Designing an antibody Fv against a Dyadobacter 3-hydroxyacyl-[acyl-carrier-protein] dehydratase

This site is mostly an exposed face of beta strands, with acidic and basic side chains scattered around small hydrophobic patches. A binder has to cover the nonpolar surface while finding partners for the charges and backbone groups it shields from water. The target is a 3-hydroxyacyl-[acyl-carrier-protein] dehydratase from Dyadobacter, possibly one domain of it. All structures and outcomes here are computed predictions, untested by experiment.

Target: MFLNSLYTVRSIDQEEGVIMAEIRLDASHPIYRGHFPGMPVTPGVIQLEIVKEIMQQHLGRKLRLKNMRTCKFLQILNPEETPVVNIGIKFTDGEFLEVMSSGSFKETVYFKAQSSYA

Starting Fv: VH: QVQLVQSGAEVRKPGASVTVSCKTSGYTSTNRKTVWVRQAPGQGLEWMGVISPSSGDAYFAQKFKGRVTLTRDTSTSTVFMELSSLRSDDTAIYYCARAGFSKEYLFFAYSLDFWGQGTLVTVSS VL: DIVMTQSPLSLPVTPGEAASISCRSSQSLLNNEGYNYLDWYLQKPGQSPQLLIYLGSNRYTGVPHRFSGSGSGTEFTLKISRVEAEDVGVYYCMQSRGDRTFGQGTKVEIK

Modelled complex:
């Protein structure tokens, strides 16, 4: 659980199956000592866990990753350089919850993923 | 319907301040930023600054730093632009506009997809 | 600041003819995903600006198909395939790759 430890949610909205959240990363979090002294890097698996945590909180559901269809990490996310991140989540609820997600700030995209959850 | 409704025309003397309001409706405004743009008579468009209604974070074009203040009142869904130390060349129509989000690409496109009707501010001695 | 330069600044057109407006930026407007942070706006006489094209080439909802945007990086074009009387006004490009800046505007009028 990284919510309110590694990051906080500054705001969250939903418009017709799209969640838009703004988060703030804590560059002083212990995870950044292991990743890496002098150049903090937010690990990709943690970026994806942030997406899951935001969905669980906002939707009021426990989610279990069923499938990671695609996942791209496009730019190193350094919390000292980019402490604020916009999280976009498009979802469609059917047999499984089908999800497209991204993390970005201003003109830069840090990750994109397509996944499904039970 | 998405709407941005601005306050009425203002007349001021040089050295005074003016506040223009922008009341938003038809969308959840917590993450949608509000941008301010002005247009002097017979001139082009000039970006002034942007505010996040949720956090109150704002930043401004360098030309306006120190003279412009952006604030919001979340209970009324209203954003305010105050311009101080007015000069005659601040005579312009002032617009608020909503920053766009691309649902297709899942990121902010930063385009200005809805605009207020404009507020004429006249600065004359 | 990123400087946006439009040409022409004045464009008299005959209804039914095509029109083309050019916009050049002082820096590349591409992001790391290859999207161009370039918009086109129309300001009809006496009205607020309205969004026509976003991210270089995407037509905004409700905009007629006669409007198209093209280009990449530093050079962009707005085309109107068949100008109608309702298309008169001033066209602006705007970049949002950095702090937003507008071109000078291109006044399109019927002649």
């Amino acid at each position: 659980m990284f919510l309110n430890s590694l990051y906080t949610v500054r705001s969250i909205d939903q418009e017709e199956g799209v969640i838009m959240a703004e988060i703030r990363l804590d560059a002083s979090h212990p995870i950044y000592r292991g990743h890496f002294p002098g150049m903090p890097v937010t690990p990709g698996v943690i970026q994806l866990e942030i997406v899951k945590e935001i969905m669980q909180q906002h939707l009021g559901r426990k989610l279990r990753l069923k499938n990671m269809r695609t996942c791209k990490f496009l730019q190193i996310l350094n919390p000292e350089e980019t402490p604020v991140v916009n999280i976009g989540i498009k979802f469609t609820d059917g047999e499984f919850l089908e999800v497209m997600s991204s993390g970005s700030f201003k003109e830069t995209v840090y990750f994109k993923a397509q996944s499904s959850y039970a | 319907q998405v709407q941005l409704v601005q306050s009425g025309a203002e007349v001021r003397k040089p050295g005074a301040s003016v506040t223009v309001s922008c009341k938003t409706s038809g969308y959840t405004s917590t993450n949608r930023k509000t941008v301010w743009v002005r247009q002097a008579p017979g001139q082009g468009l000039e970006w002034m600054g942007v505010i996040s209604p949720s956090s109150g974070d704002a930043y401004f074009a360098q030309k306006f730093k120190g003279r412009v203040t952006l604030t919001r009142d979340t209970s009324t869904s209203t954003v305010f632009m105050e311009l101080s130390s007015l000069r005659s060349d601040d005579t312009a129509i002032y617009y608020c506009a909503r920053a766009g989000f691309s649902k297709e690409y899942l990121f902010f496109a930063y385009s200005l997809d809805f605009w207020g009707q404009g507020t004429l501010v006249t600065v004359s001695s | 600041d990123i400087v946006m330069t439009q040409s022409p600044l004045s464009l008299p057109v005959t209804p039914g003819e095509a029109a083309s407006i050019s916009c050049r930026s002082s820096q590349s407007l591409l992001n790391n995903e290859g999207y161009n942070y370039l918009d086109w706006y129309l300001q009809k006489p006496g009205q607020s600006p309205q969004l026509l094209i976003y991210l270089g080439s995407n037509r905004y909802t409700g905009v007629p198909h006669r409007f198209s945007g093209s280009g990449s990086g530093t050079e962009f074009t707005l085309k109107i395939s068949r100008v109608e009387a309702e298309d008169v006004g001033v066209y602006y490009c705007m970049q949002s790759r950095g702090d937003r800046t507008f071109g000078q505007g291109t006044k399109v009028e019927i002649k």

The prefixes H: and L: mark the binder's heavy and light chains, and unprefixed residues belong to the target. Numbering is sequential along each chain and follows no antibody scheme.

In the starting model, CDR-H1 meets Ser11, Asp13 and Glu15, while CDR-H2 reaches Arg10. CDR-H3 lies across the strands from Val18 and Met20 to Ser102 and Lys106. The light chain covers Glu107 to Val109, along with Leu74 and Lys112. Each candidate is built from the incumbent, the best design so far, and compared with it.

Candidate 1. After H:Phe101Tyr/H:Phe108Tyr, predicted binding of the target deteriorates. Both swaps add a hydroxyl to a CDR-H3 ring. H:Tyr101 stays against Val18 and Met20 and gains a hydrogen bond to Glu15, while H:Tyr108 keeps the contact with Asn86 and adds Met20. These gains do not explain the decline. One hydroxyl may cost more to strip of water than it repays, but the pair does not show which. The starting design remains the incumbent.

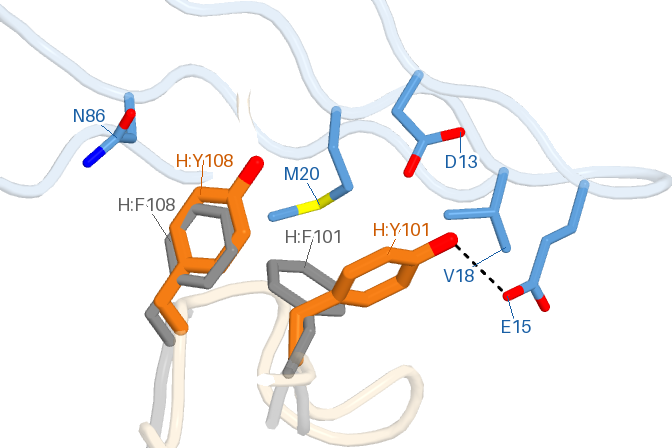
H:Phe101Tyr/H:Phe108Tyr beside Asp13, Glu15, Val18, Met20 and Asn86, with old side chains in gray, new ones in orange and target residues in blue. Here and below, any dashes link polar atoms that lie close in one sampled model; some don't hold up in repeat predictions, and the text doesn't count them.

Candidate 2. Versus the incumbent, H:Ser54Asn/L:Asn31Trp is predicted to bind far worse. The model cannot place this binder reliably, so only the old contacts are informative. H:Ser54 in CDR-H2 merely grazes Ser11, whereas L:Asn31 in CDR-L1 rests against Glu107 and hydrogen bonds to its backbone. A bulky indole would plausibly disrupt that close polar fit, although the heavy-chain swap may contribute too. Both are dropped.

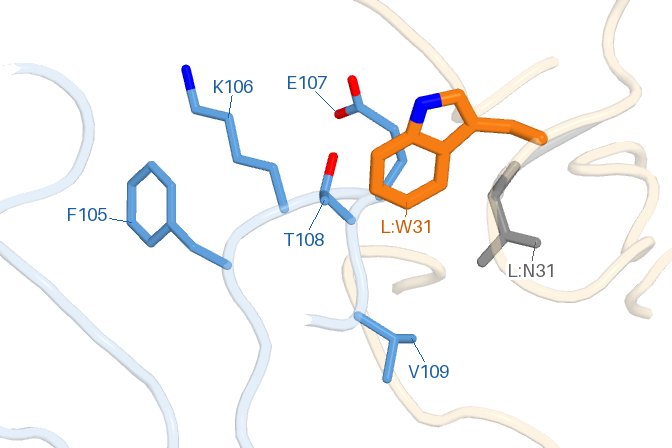
L:Asn31Trp, laid onto the earlier design's pose, with Phe105, Lys106, Glu107, Thr108 and Val109.

Candidate 3. Upon H:Ser55His/L:Tyr37Phe, the complex is predicted to form more readily. In CDR-H2, the serine scarcely reaches Arg10, but the histidine lies against both Arg10 and Glu22 and hydrogen bonds to each. An imidazole can donate and accept at once, which suits neighbors of opposite charge. In CDR-L1, L:Phe37 keeps the contact with Glu107 without a hydroxyl. Elsewhere, H:Phe107 settles against Ser104, Glu107 and Val109, and H:Tyr110 loses its bond to the Lys106 backbone. The histidine offers the more obvious explanation, but neither swap is tested alone. Both enter the new incumbent.

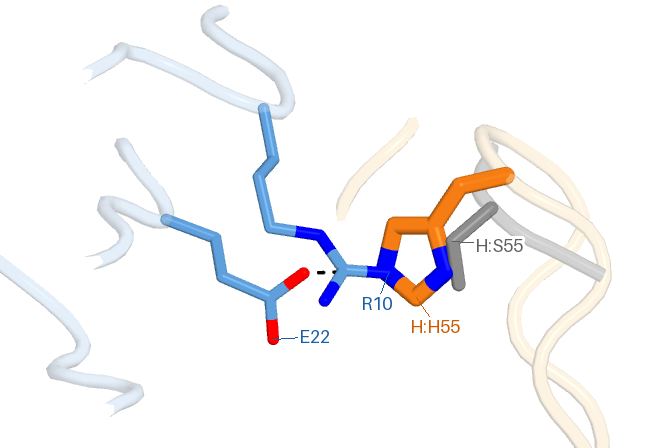
H:Ser55His with Arg10 and Glu22.

Candidate 4. With H:Ser29Lys/H:Phe107Asn, the modelled complex weakens. H:Ser29 in CDR-H1 sits against Asp13 and Glu15. Lysine might seem a natural partner for those acids, yet it forms no salt bridge and makes only a backbone-to-backbone hydrogen bond with Gln14. In CDR-H3, asparagine gives up the phenylalanine's contacts with Glu107 and Val109 and only brushes Ser104. H:Asn31 also slips off Met20, and H:His55 fits less closely against Glu22. Either swap could be responsible, and neither is kept.

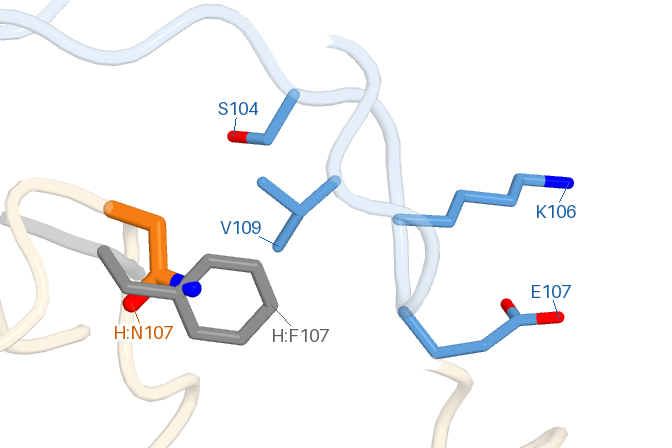
H:Phe107Asn with Ser104, Lys106, Glu107 and Val109.

Candidate 5. H:Lys103Asp/L:Asn32Asp is expected to bind far more weakly than the incumbent, and no dependable pose emerges. In the incumbent, H:Lys103 of CDR-H3 forms a salt bridge with Glu16 and leans on Val18. L:Asn32 of CDR-L1 lies against Thr108 and hydrogen bonds to the Val109 backbone. Aspartate would put a like charge near Glu16 at the first position and remove a hydrogen-bond donor at the second. Either could do harm, and the incumbent stands.

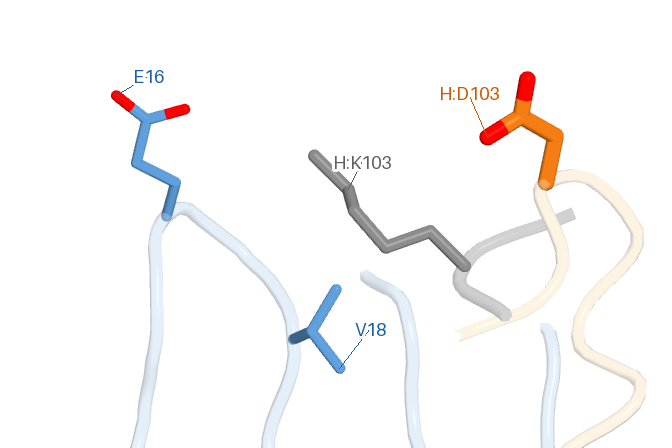
H:Lys103Asp with Glu16 and Val18.

Candidate 6. Predicted binding after H:Lys103Asn/L:Asn32Val deteriorates sharply, again without a trustworthy pose. These replacements are neutral, so added negative charge cannot be the common cause of this result and the previous one. Both candidates remove the lysine that pairs with Glu16 and the amide that bonds to Val109, which suggests that at least one of those groups matters. The swaps are discarded.

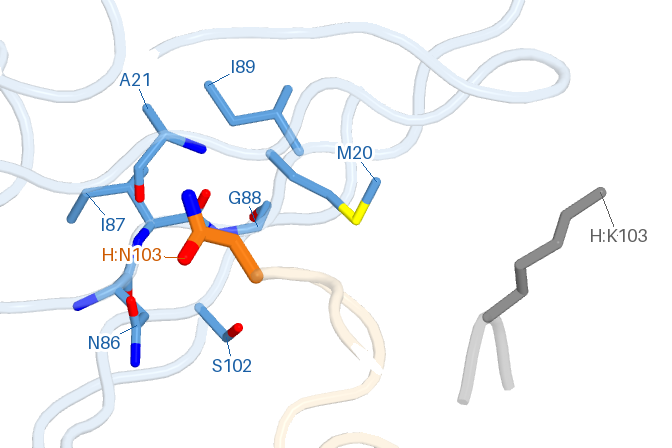
H:Lys103Asn, laid onto the earlier design's pose, with Met20, Ala21, Asn86, Ile87, Gly88, Ile89 and Ser102.

Candidate 7. Versus the incumbent, H:Leu106Asn/H:Tyr110Gln binds worse in the prediction. H:Leu106 of CDR-H3 covers Gly88, Lys90, Met100 and Ser101, and its backbone bonds to Ser102. Since glycine has no side chain, it probably leaves a hollow that a nonpolar group can fill. The asparagine retains only a faint touch on Ser102. Farther along the loop, glutamine loses the tyrosine's contact with Lys106 and finds no lasting replacement. The H:Lys103 bridge to Glu16 and the close fit of H:His55 on Glu22 also go. Lost nonpolar coverage is a reasonable explanation, though it cannot be apportioned between the swaps. Neither is carried forward.

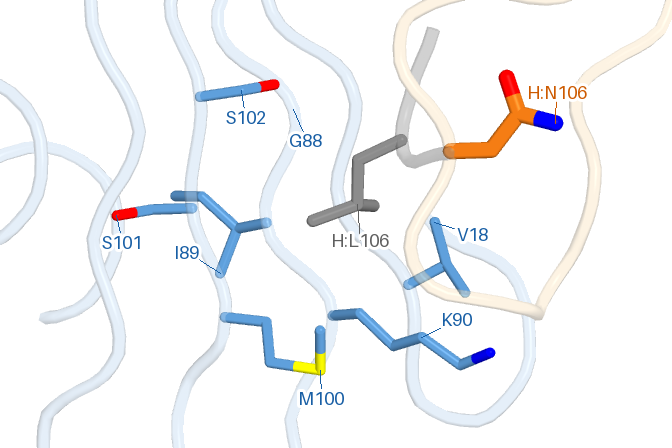
H:Leu106Asn with Val18, Gly88, Ile89, Lys90, Met100, Ser101 and Ser102.

Candidate 8. Upon H:Arg32Lys/H:Phe101Trp, the complex is predicted to form about as readily as before. Lysine preserves the CDR-H1 salt bridge with Glu15, and tryptophan covers Val18 and Met20 while extending to Asp13 and Glu15. Around them, H:Lys103 switches its bridge from Glu16 to Glu15, H:Asn31 trades contact with Met20 for Asp13, and H:Phe107 leaves Glu107. The site appears to accept another cation and a larger ring, with gains and losses roughly cancelling. The incumbent is unchanged.

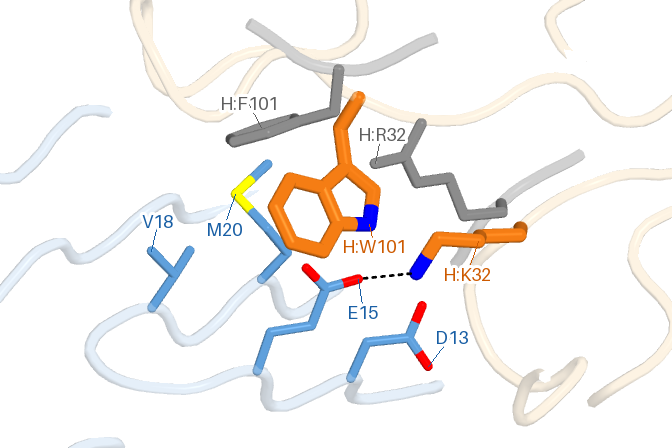
H:Arg32Lys/H:Phe101Trp with Asp13, Glu15, Val18 and Met20.

Candidate 9. L:Asn32Asp on its own is predicted to bind far more weakly than the incumbent. The aspartate abandons Thr108 and the Val109 backbone and hydrogen bonds to Gln75 instead. L:Tyr35 gains a bond to Lys112, but H:Phe107 loses Ser104 and Glu107, and H:His55 loosens against Glu22. The likely reason is that asparagine's amide donates a hydrogen bond to the backbone, which neither aspartate nor valine can do through its side chain. This swap is enough for a large loss, so candidates 5 and 6 do not establish how much H:Lys103 matters. L:Asn32 stays.

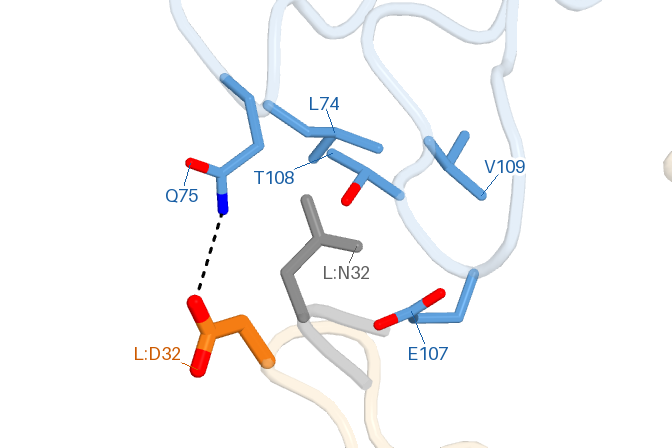
L:Asn32Asp with Leu74, Gln75, Glu107, Thr108 and Val109.

Candidate 10. Owing to H:Phe107Leu, the modelled complex strengthens. The leucine itself does less, just skimming Val109 where the ring lay against Ser104, Glu107 and Val109. Its CDR-H3 neighbors do more: the H:Tyr105 backbone bonds to Lys112, H:Leu106 presses against Ser102, and H:Phe108 reaches Ile87. A smaller side chain that is still nonpolar may let the loop seat better on the strands. The asparagine of candidate 4 is also smaller, but it is polar and comes with a second swap. H:Leu107 joins the incumbent.

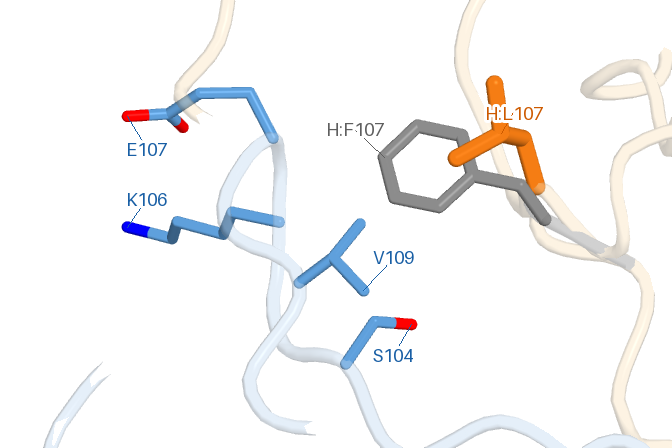
H:Phe107Leu with Ser104, Lys106, Glu107 and Val109.

Candidate 11. H:Leu106Ile/L:Asn32Asp is predicted to bind far more weakly than the incumbent. Isoleucine keeps the leucine's contacts with Gly88, Met100, Ser101 and Ser102, including the backbone bond, and also touches Lys90. L:Asp32 again leaves Thr108 and Val109 for Gln75, and neighboring L:Glu33 loses Lys112 and its salt bridge. H:Tyr110 regains contact with Lys106. Given candidate 9, the aspartate probably accounts for the decline, leaving the merit of isoleucine unknown. Both swaps are set aside.

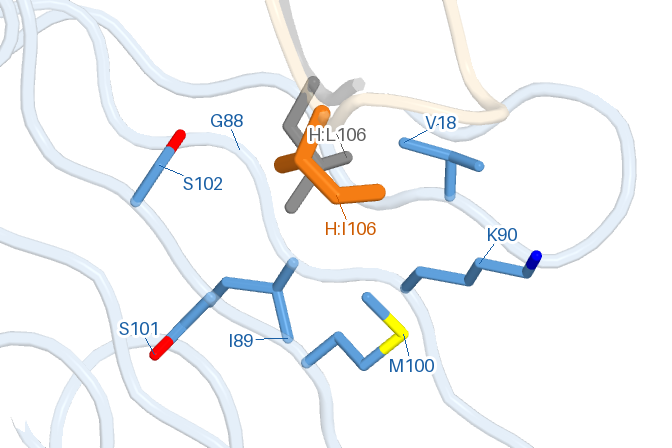
H:Leu106Ile with Val18, Gly88, Ile89, Lys90, Met100, Ser101 and Ser102.

Candidate 12. Versus the incumbent, H:Thr34Ile/L:Glu33Asp is expected to bind better. The CDR-H1 position has no persistent target contact with either side chain. In CDR-L1, the shorter acid keeps the contacts with Leu74, Val109 and Lys112, as well as the salt bridge. Elsewhere, H:Thr30 gains a hydrogen bond to Asp13 and H:Tyr110 comes against Lys106, while H:Tyr105 loses its backbone bond to Lys112. Contacts at the swapped positions do not explain the gain. Isoleucine might steady the heavy-chain loops, or aspartate might hold the same bridge with less flexibility. Both are carried forward.

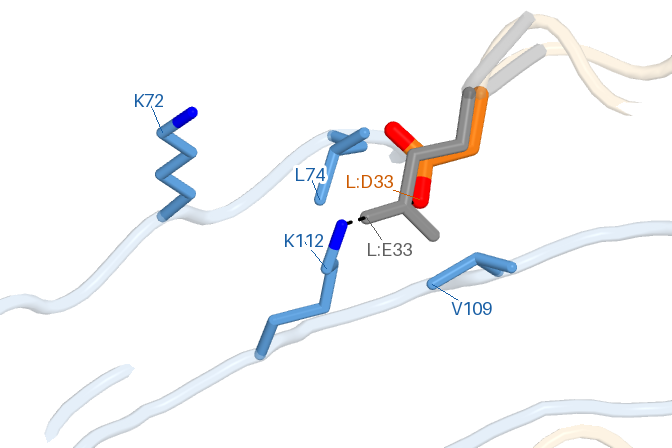
L:Glu33Asp with Lys72, Leu74, Val109 and Lys112.

Candidate 13. Upon H:Phe101Tyr/H:Tyr110Arg, the complex is predicted to form about as readily as the incumbent's. H:Tyr101 keeps Met20 but loses Val18. H:Arg110 still lies along Lys106, though without the tyrosine's hydrogen bond to its backbone, and H:Phe108 moves off Met20. These losses have little net effect, suggesting that the backbone bond is dispensable and that a long side chain can stand in for the ring. The incumbent is retained.

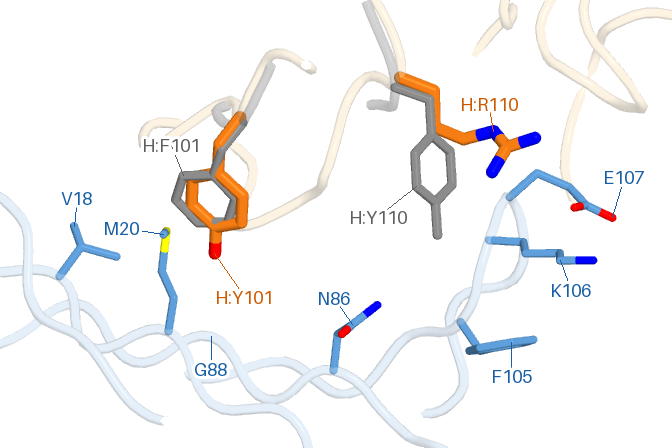
H:Phe101Tyr/H:Tyr110Arg with Val18, Met20, Asn86, Gly88, Phe105, Lys106 and Glu107.

Candidate 14. With H:Phe101Tyr alone, the modelled complex holds about as well as before. Tyrosine covers Val18 and Met20 just as phenylalanine does, so the ring seems to do the work and the hydroxyl adds little. This casts suspicion on H:Phe108Tyr in candidate 1, although that comparison uses an earlier background. The swap is not adopted.

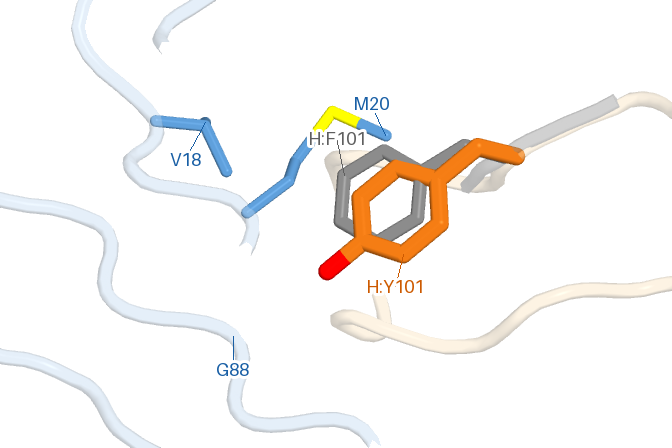
H:Phe101Tyr with Val18, Met20 and Gly88.

The best design overall is candidate 12, carrying H:Thr34Ile/H:Ser55His/H:Phe107Leu/L:Glu33Asp/L:Tyr37Phe. It is predicted to bind far better than the starting Fv, and its interface is modelled with confidence.

Final Fv: VH: QVQLVQSGAEVRKPGASVTVSCKTSGYTSTNRKIVWVRQAPGQGLEWMGVISPSHGDAYFAQKFKGRVTLTRDTSTSTVFMELSSLRSDDTAIYYCARAGFSKEYLLFAYSLDFWGQGTLVTVSS VL: DIVMTQSPLSLPVTPGEAASISCRSSQSLLNNDGYNFLDWYLQKPGQSPQLLIYLGSNRYTGVPHRFSGSGSGTEFTLKISRVEAEDVGVYYCMQSRGDRTFGQGTKVEIK

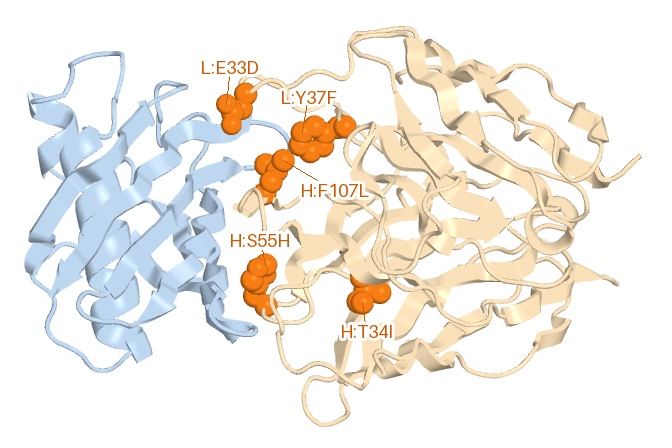
The whole final complex, with the target in pale blue, the binder in pale orange and the side chains that differ from the start as orange spheres.

For this target, the predictions favor a nonpolar CDR-H3 center surrounded by well-matched polar groups. The center has an aromatic ring at H:101 over Val18 and Met20, an aliphatic side chain at H:Leu106 over Gly88 and Met100, and H:Phe108 against Met20 and Asn86. At H:107, leucine is preferred to phenylalanine despite touching less of the target.

The clearest polar preference is for L:Asn32 against Thr108 and the Val109 backbone. Around it, the favored design has L:Asp33 paired with Lys112, and L:Asn31, L:Phe37 and L:Arg97 gathered on Glu107. On the heavy-chain side, H:Thr30 and H:Asn31 bond to Asp13 and Ser11, a cation at H:32 meets Glu15, and H:Lys103 meets Glu16. H:His55 spans Arg10 and Glu22, with H:Asp57 also pairing with Arg10. Most of these roles rest on modelled contacts or paired swaps.

Above all, the predictions argue against replacing L:Asn32. With less certainty, they discourage bulk at L:31, lysine at H:29, loss of the charge at H:103, a hydroxyl at H:108, and small polar side chains at H:106, H:107 or H:110.